User: What can a binder do with a leucine that sits in a loop, just after a proline and a valine? The loop belongs to small, acid-soluble spore protein H from Bacillales, and the binder is a nanobody.
Target: MMNIQRAQEIAASPVLADVLCNGVPIYIQHVDESKGTARIYSLDEPENEQEVALADLIEQESRQIILPVNNYGTTDTI
Starting nanobody: QVQLQESGGGLVMTGGSLRLSCAVSGRTSKIFAVAWFRQAPGKEREFVSGMKWGNGYTYSADSVKDRFTISRDKTKNTVYLQMNSLKPEDTAVYYCAAMELGYNVNVFNIEDYDYWGQGTQVTVSS

Predicted starting complex, target first:
Amino acid sequence: MMNIQRAQEIAASPVLADVLCNGVPIYIQHVDESKGTARIYSLDEPENEQEVALADLIEQESRQIILPVNNYGTTDTI
Amino acid sequence: QVQLQESGGGLVMTGGSLRLSCAVSGRTSKIFAVAWFRQAPGKEREFVSGMKWGNGYTYSADSVKDRFTISRDKTKNTVYLQMNSLKPEDTAVYYCAAMELGYNVNVFNIEDYDYWGQGTQVTVSS
Repeated sequence: MMNIQRAQEIAASPVLADVLCNGVPIYIQHVDESKGTARIYSLDEPENEQEVALADLIEQESRQIILPVNNYGTTDTI
Repeated sequence: QVQLQESGGGLVMTGGSLRLSCAVSGRTSKIFAVAWFRQAPGKEREFVSGMKWGNGYTYSADSVKDRFTISRDKTKNTVYLQMNSLKPEDTAVYYCAAMELGYNVNVFNIEDYDYWGQGTQVTVSS
């Protein structure tokens, strides 16, 4: 289950996080804080945007995606 | 296929302002981010400012974040770089670049950018 704060961190992240919705890899377009929902689309069908509850989103920890909340100036390319 | 065309470069005095445009055309549905890079004579190409295509979150290098603003006009598929308080150190060729969705891609990583424009020269005189 994903909380609002984590969903907002993922939406703001410069790195594409590994998030599943019903077992499908998705991208978080934006978070509606008042509804507790997110606009998402699957990575395979980027034209098919939908609104889902944050409770339906699961971040994949086993893939060890590092989210650079504070590494703005630490990327290898800068 | 994505094509990028920069415009708006030129000569400007120290303290002046300039707005660069990047027209984005082709198949944009798989774009994750669009960004501006710059390359000064004798230096490596460096990240300036970038934007996630889908949600509009923006990121800027520390050296420009108080002076440069990236924005997008969705109706024209055009990305802008508003450059204020320009300094001679900002003199460079400015490139627009785009990256596609992919595993663990990063807005800051120049190696993740798949498409590049031809560049537009910005010259800031004393």

Advisor: It can pack greasy side chains against the leucine and hydrogen-bond along the backbone. In the starting design, the target's Leu16 meets the binder's Phe32 in CDR1 and Leu101 and Val105 in CDR3, and Val105 also pairs with it backbone to backbone. CDR2 covers the neighbouring stretch, from Ala11 to Pro14. All of this, the poses and the effects of each change, is a structure prediction model's output; nobody has measured binding. Residues are numbered sequentially along each chain.

User: The first candidate is F32N/K52S/Y59F, with one substitution in CDR1 and two in CDR2. If it went into the binder, would the complex with the target be more or less stable?

Advisor: Less stable, according to the prediction, so the starting design remains the best design so far. There, Phe32 packs on the target's Leu16 and Tyr27, Lys52 hydrogen-bonds to the backbone of Ala11 and Ser13, and Tyr59 does the same with Ala12 and Ser13 while packing on Pro14. The variant's pose is too uncertain to show what replaces these contacts. Each substitution removes an aromatic ring or a polar group that was in use, which may explain the drop, but the three can't be separated.

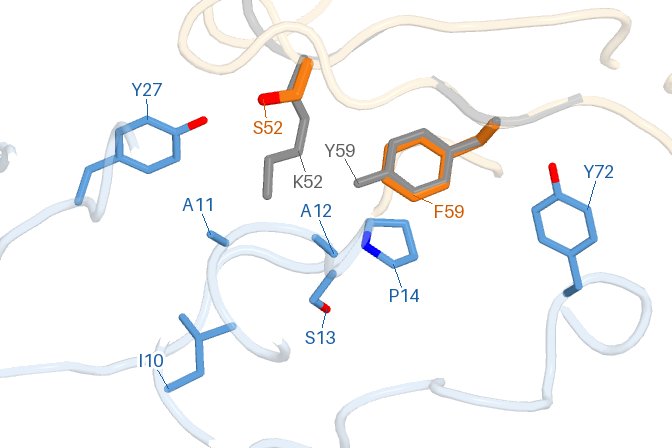
Y59F and K52S laid onto the earlier design's pose, near Ala11, Ala12, Ser13 and Pro14, with the old side chains gray, the new ones orange and the target's residues blue. Dashes in these pictures mark polar contacts in a single prediction; the text goes by what most predictions agree on, which may be fewer bonds.

User: Next is N55Y/Y103V, in CDR2 and CDR3. Does this variant outperform the best design so far at binding?

Advisor: Yes, it is predicted to outperform it by a wide margin, and it becomes the best design so far. Asn55 had a hydrogen bond to the backbone of the target's Ala11 and packed on Gln29; Tyr55 gives up that bond and packs on Gln29 and His30. Tyr103 lay on Arg63, whereas Val103 packs on Asp18. Elsewhere, Ser29 gains a hydrogen bond to Glu47, Lys30 gains one to the backbone of Leu43, and Leu101 reaches Pro46. The pair was changed together, so neither gets the credit yet.

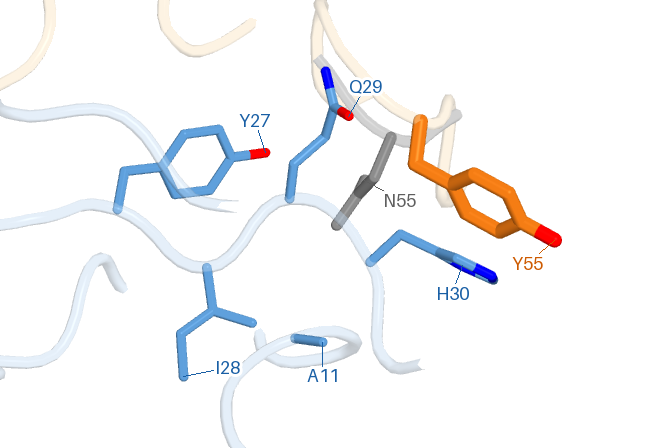
N55Y, drawn with the target's Ala11, Tyr27, Gln29 and His30.

User: Now K30F, in CDR1. Could it weaken the interaction with the target?

Advisor: Unlikely; the model expects it to strengthen binding, so K30F is carried forward. Lys30 packed on the target's Pro46 and hydrogen-bonded to the backbone of Leu43. Phe30 drops that bond and packs on Asp44 and Pro46. An aromatic ring is a good partner for a proline, which probably outweighs the lost bond.

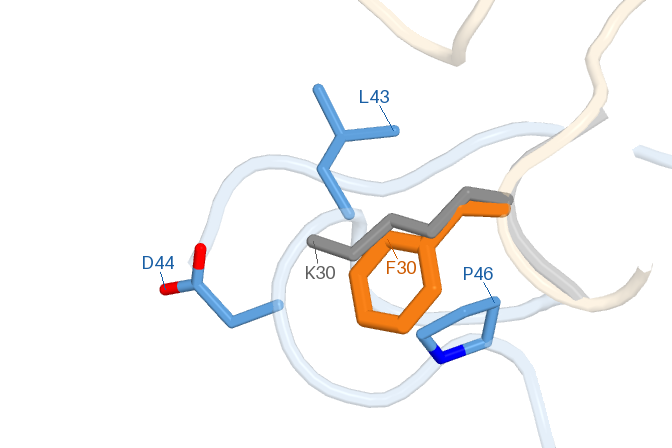
K30F, drawn with the target's Leu43, Asp44 and Pro46.

User: What about F32L in CDR1? Would the complex be more or less stable?

Advisor: Much less stable, by the model's estimate, and the best design so far keeps Phe32. That ring packs on the target's Leu16 and Tyr27; Leu32 holds on to Tyr27 only, and Leu101 also loses its packing on Leu16. Leucine is greasy too, so the likely shortfall is the size and aromatic character of the ring.

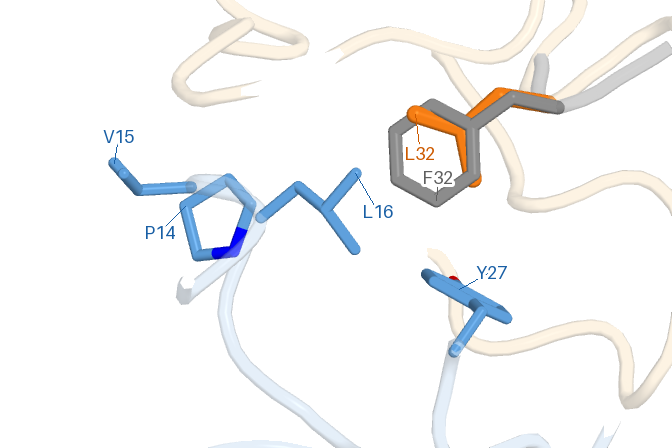
F32L, drawn with the target's Pro14, Leu16 and Tyr27.

User: Y55N puts the original asparagine back in CDR2. Does that variant outperform the best design so far?

Advisor: Yes, it is predicted to outperform it, and Asn55 is carried forward. Tyr55 only packed on the target's Gln29 and His30. Asn55 packs on Gln29 and hydrogen-bonds to both Tyr27 and the backbone of Ala11, while neighbouring Gly54 gains a backbone hydrogen bond to Gln29. A small polar side chain seems to suit this spot better than a large ring. It also suggests that the earlier gain of N55Y/Y103V came from Y103V, though that substitution was never tried alone.

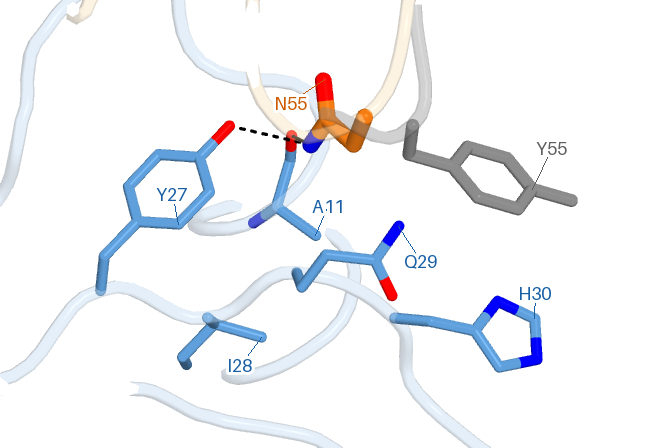
Y55N, drawn with the target's Ala11, Tyr27, Gln29 and His30.

User: Y59R/G102E/N104S changes one CDR2 position and two in CDR3. Could it weaken the interaction?

Advisor: Yes, it likely weakens it severely, so none of the three is kept. Tyr59 hydrogen-bonds to the backbone of the target's Ala12 and Ser13 and packs on Ser13 and Pro14. Gly102 lies at the edge of Leu16 and Leu43, and Asn104 pairs with Leu16 backbone to backbone. The new pose can't be trusted, so the replacement contacts are unknown. Putting charge beside greasy residues is a plausible problem, but no single substitution can be blamed.

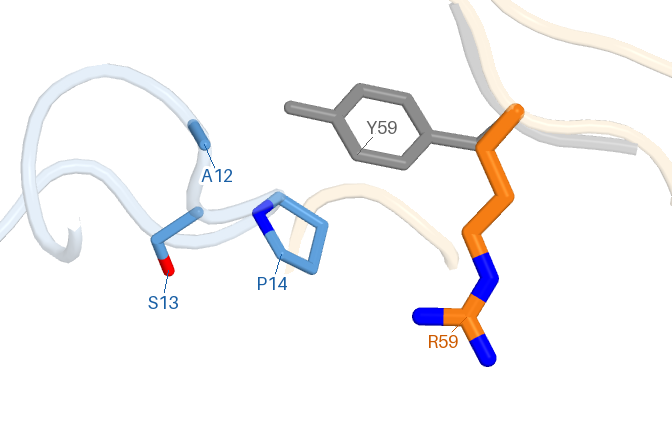
Y59R laid onto the earlier design's pose, near the target's Ala12, Ser13 and Pro14.

User: Consider I31L/N104G, in CDR1 and CDR3. More stable or less?

Advisor: About equally stable, as far as the model can tell, so the best design so far is unchanged. Residue 31 has no steady contact with the target as isoleucine or as leucine. At 104, glycine keeps the backbone pairing with the target's Leu16. That bond doesn't depend on the side chain, which probably explains why losing asparagine's costs so little.

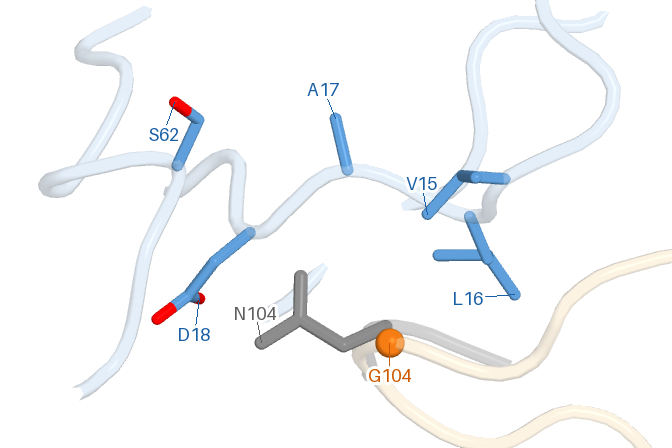
N104G, drawn with the target's Val15, Leu16, Asp18 and Ser62.

User: And M99I, in CDR3: does it outperform the best design so far?

Advisor: No, the two are predicted to perform alike, and Met99 stays. Neither methionine nor isoleucine touches the target steadily here. Leu101 loses its packing on the target's Leu16, yet the ranking hardly moves, and the contacts don't say why.

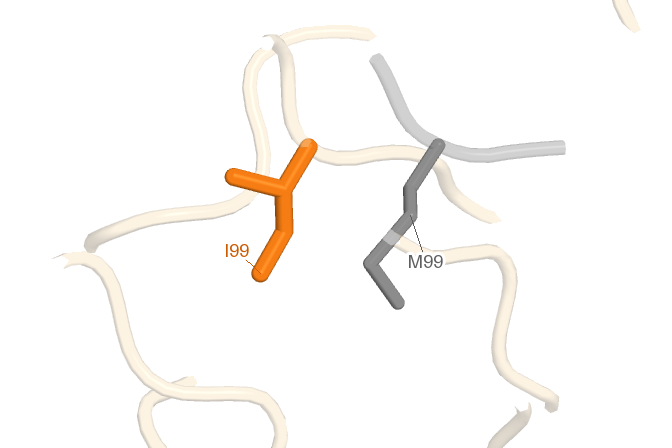
M99I, with no target residue close enough to be drawn.

User: I31L/M99I/G102S brings back two of those substitutions and adds a serine in CDR3. Could the trio weaken the interaction?

Advisor: Unlikely; it is predicted to strengthen it, and all three are carried forward. The contacts offer little explanation: residues 31 and 99 still have no steady contact, and Ser102, like Gly102, only grazes the target's Leu16 and Leu43. M99I made no difference alone, nor did I31L alongside N104G, so G102S or the combination may matter. The trials don't settle which.

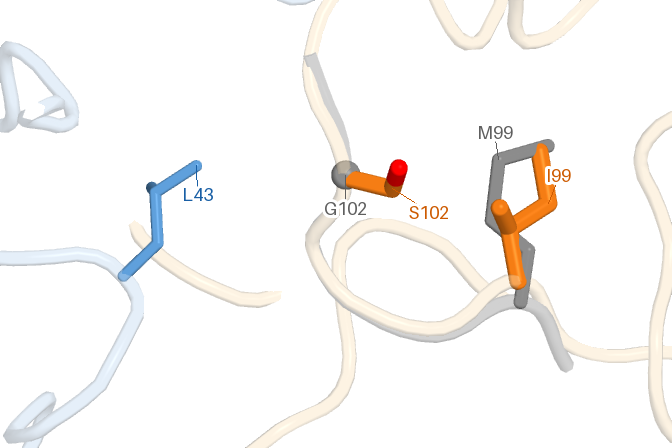
G102S and M99I, drawn with the target's Leu43.

User: V105F puts a larger side chain in CDR3. Would the complex be more or less stable?

Advisor: Far less stable, the model predicts, so Val105 stays. Valine packs on the target's Leu16 and pairs with it backbone to backbone. Phe105 still packs there, but the pairing is gone, as is Asn104's with the same residue. Phe30 also loses Asp44, and Val103 loses Asp18. The ring is probably too bulky for a strand held this close.

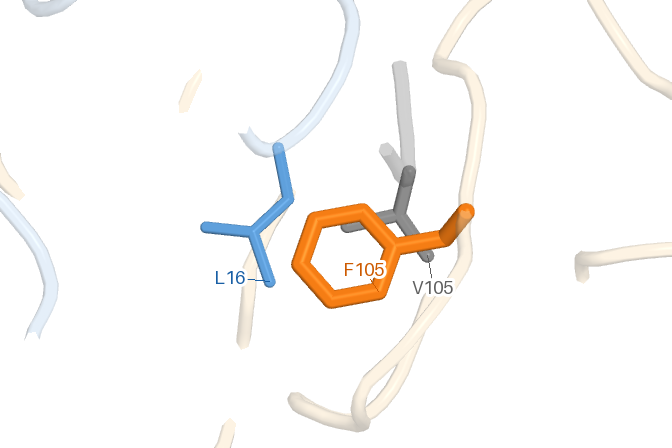
V105F, drawn with the target's Leu16.

User: How about S29G/G54S, in CDR1 and CDR2? Does the pair outperform the best design so far?

Advisor: No, they are expected to perform alike, and neither substitution is kept. Ser29 had a hydrogen bond to the target's Glu47; Gly29 has none and merely skirts Pro46. Ser54 keeps the backbone hydrogen bond to Gln29, adds one to Tyr41, and packs on Tyr27 and Tyr41. The loss at 29 and the gains at 54 may cancel out.

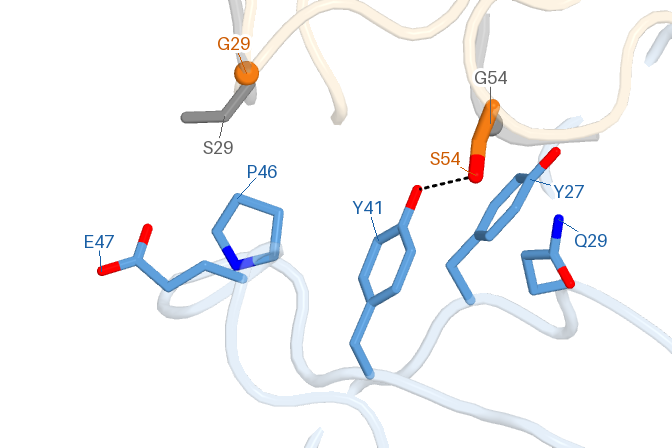
S29G and G54S, drawn with the target's Tyr27, Gln29, Tyr41 and Glu47.

User: N106D adds a negative charge in CDR3. Could it weaken the interaction?

Advisor: Unlikely; binding should stay similar, by the prediction, and Asn106 remains. Both side chains pack on the target's Val15. They are close in size, which probably explains the small effect.

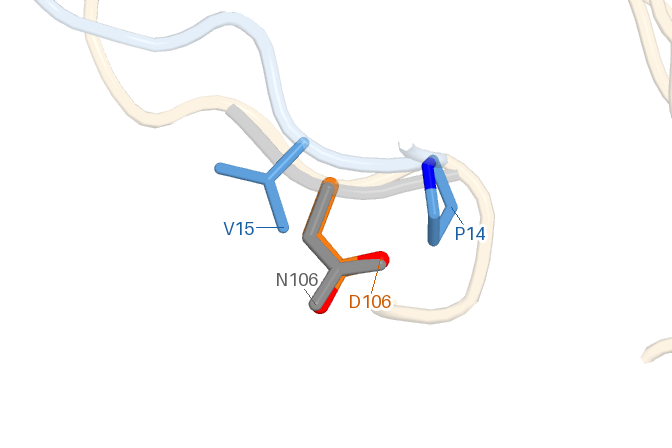
N106D, drawn with the target's Pro14 and Val15.

User: N104G now comes up by itself, in CDR3. More stable or less?

Advisor: About equally stable, the model suggests, so Asn104 stays in the best design so far. Glycine again keeps the backbone pairing with the target's Leu16, in line with the side chain mattering little.

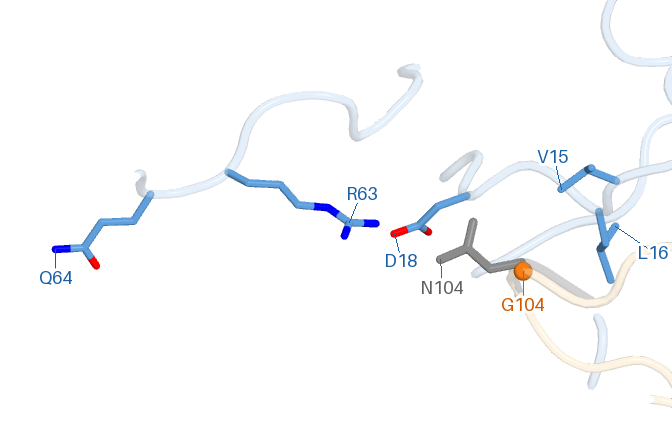
N104G on its own, drawn with the target's Val15, Leu16, Asp18 and Arg63.

User: Does N106S, in CDR3, outperform the best design so far?

Advisor: No, the two are predicted to perform alike, and the asparagine stays. Asn106 packs on the target's Val15, while the shorter Ser106 has only fleeting contact with Pro14 and Val15. Val105 also loses its packing on Leu16. With so little change in the ranking, the contact at 106 is probably a minor one.

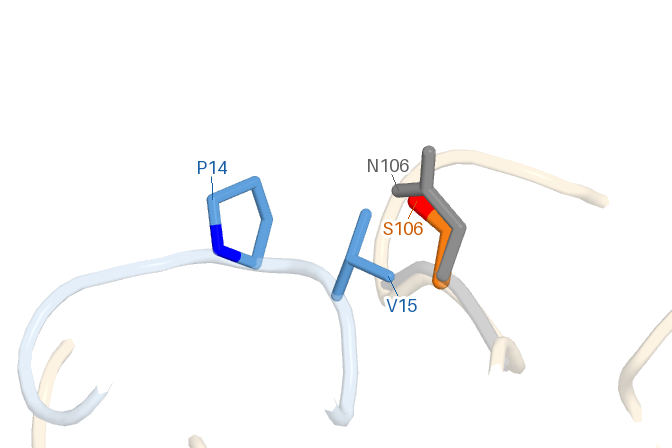
N106S, drawn with the target's Pro14 and Val15.

User: F32T returns to CDR1 with a small, partly polar side chain. Could it weaken the interaction?

Advisor: Yes, it likely weakens it a great deal, and Phe32 is retained. The ring packs on the target's Pro14, Leu16 and Tyr27; Thr32 reaches only Leu16. Lys52 gains contacts with Ile10 and Leu16, but Phe30 loses Asp44, and Asn55 loses its hydrogen bond to Tyr27. As with leucine, the side chain is probably too small to cover what the ring covers.

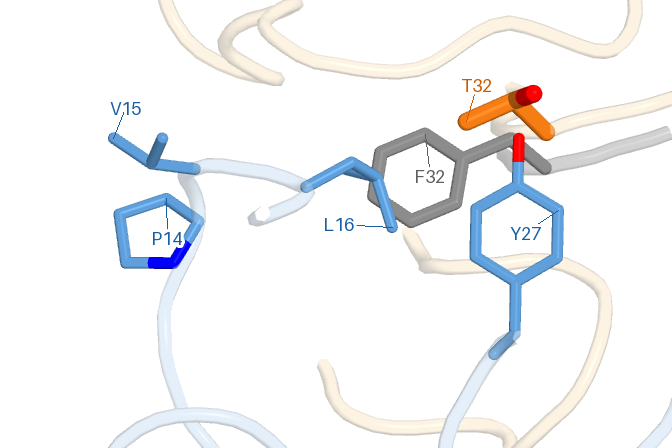
F32T, drawn with the target's Pro14, Leu16 and Tyr27.

User: Then N104G/V107I, both in CDR3. Would the complex be more or less stable?

Advisor: About equally stable, in the model's view, so neither is adopted. Gly104 keeps its backbone pairing with the target's Leu16. Ile107, like Val107, pairs with Pro14 backbone to backbone and packs on it. Leu101 loses Tyr41, with no clear effect. Isoleucine and valine are similar enough that a small change is unsurprising.

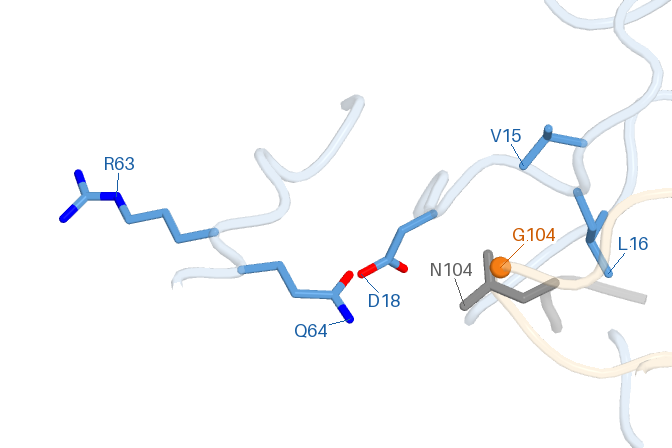
N104G from the N104G/V107I candidate, drawn with the target's Val15, Leu16, Asp18 and Arg63.

User: S29G/G54V resembles an earlier pair, with valine instead of serine at 54. Does it outperform the best design so far?

Advisor: No, it is predicted to underperform, and the best design so far stands. Gly29 again lacks the hydrogen bond to the target's Glu47. Val54 packs on Tyr27, but the backbone hydrogen bond to Gln29 is lost, along with Phe32's packing on Tyr27 and Asn55's hydrogen bond to it. S29G was also in the pair that broke even, so the difference points to residue 54, where valine can't offer serine's polar group.

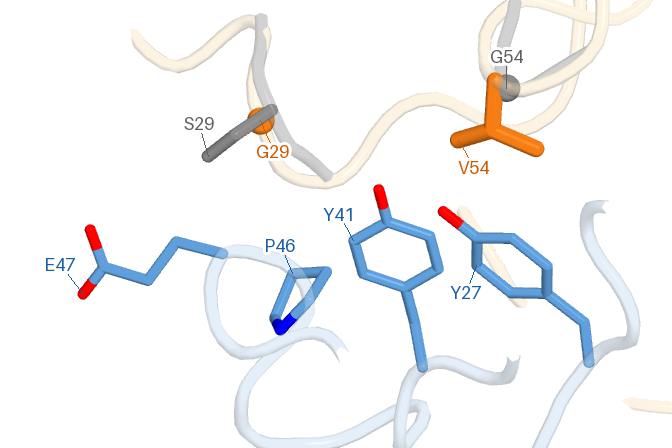
S29G and G54V, drawn with the target's Tyr27, Tyr41, Pro46 and Glu47.

User: Could S102N, in CDR3, weaken the interaction?

Advisor: Unlikely; the model expects it to stay similar, and Ser102 is kept. Serine and asparagine both make only slight contact with the target's Leu16 and Leu43. Both are uncharged and polar, so a small effect is reasonable.

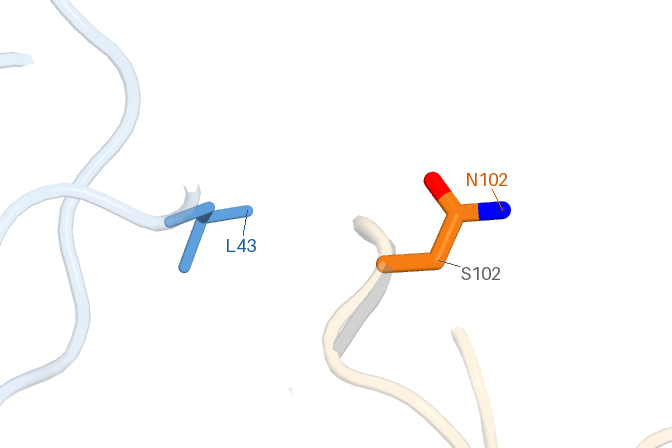
S102N, drawn with the target's Leu43.

User: S29D/N55L/S102N touches all three loops. More stable or less?

Advisor: Less stable, by prediction, so nothing is carried forward. Ser29 hydrogen-bonds to the target's Glu47, whereas Asp29 sets a like charge near it. Asn55 hydrogen-bonds to Tyr27 and the backbone of Ala11; Leu55 can't, and only brushes Gln29 and His30. S102N made little difference alone, so suspicion falls on the other two, which these trials can't separate.

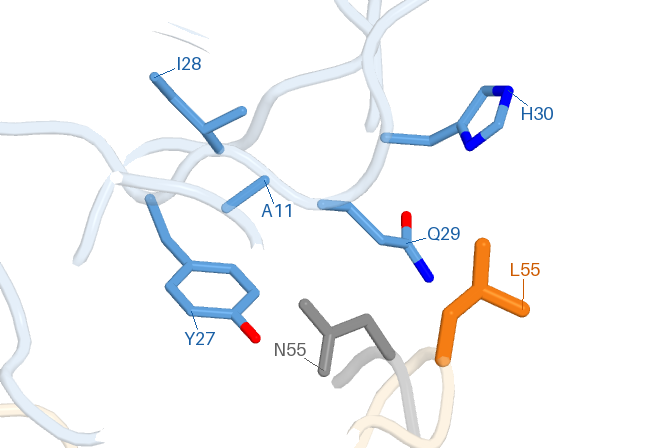
N55L, drawn with the target's Ala11, Tyr27, Gln29 and His30.

User: Which design comes out best overall, and how does it differ from the start?

Advisor: The one carrying K30F/I31L/M99I/G102S/Y103V, with Asn55 as it was at the start. It is predicted to bind far better than the starting design.
Best design: QVQLQESGGGLVMTGGSLRLSCAVSGRTSFLFAVAWFRQAPGKEREFVSGMKWGNGYTYSADSVKDRFTISRDKTKNTVYLQMNSLKPEDTAVYYCAAIELSVNVNVFNIEDYDYWGQGTQVTVSS

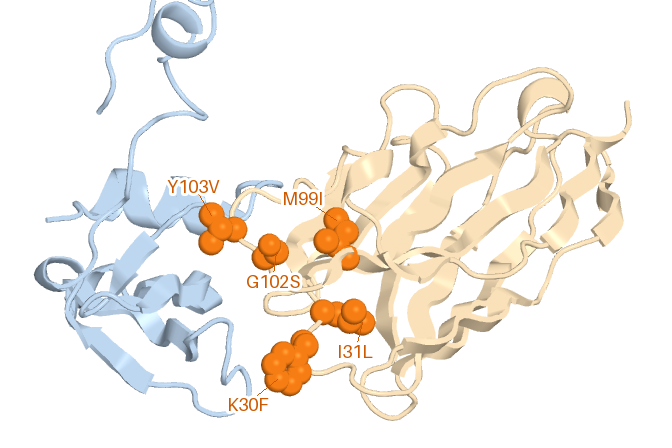
The whole complex, with the target pale blue, the binder pale orange, and the side chains that differ from the start as orange spheres.

User: So what does this target want from a binder?

Advisor: The predictions favor an aromatic anchor in CDR1: Phe32 over the target's Pro14, Leu16 and Tyr27, where leucine and threonine each cost a lot. Phe30 suits Pro46 better than lysine does. At 29, serine can bond to Glu47; glycine broke even alongside G54S, and aspartate is best avoided beside that glutamate, though it was tried only in company.

In CDR2, residue 55 should be a small polar side chain that can hydrogen-bond, as asparagine does; tyrosine did worse, and leucine was part of a weaker trio. Keep 54 as glycine or perhaps serine rather than valine. Lys52 and Tyr59 bond to the backbone from Ala11 to Ser13 and look worth keeping, but they were changed only alongside other residues.

In CDR3, the backbone pairing with Pro14 and Leu16 appears central. Residue 105 should stay a compact, greasy valine, since phenylalanine disrupts that pairing, and 107 accepts valine or probably isoleucine. Valine at 103 looks better than tyrosine, by inference. Positions 104 and 106 are forgiving: glycine is tolerated at the first, aspartate or serine at the second. At 102, small uncharged residues are the safer choice, with glutamate suspect but not proven harmful.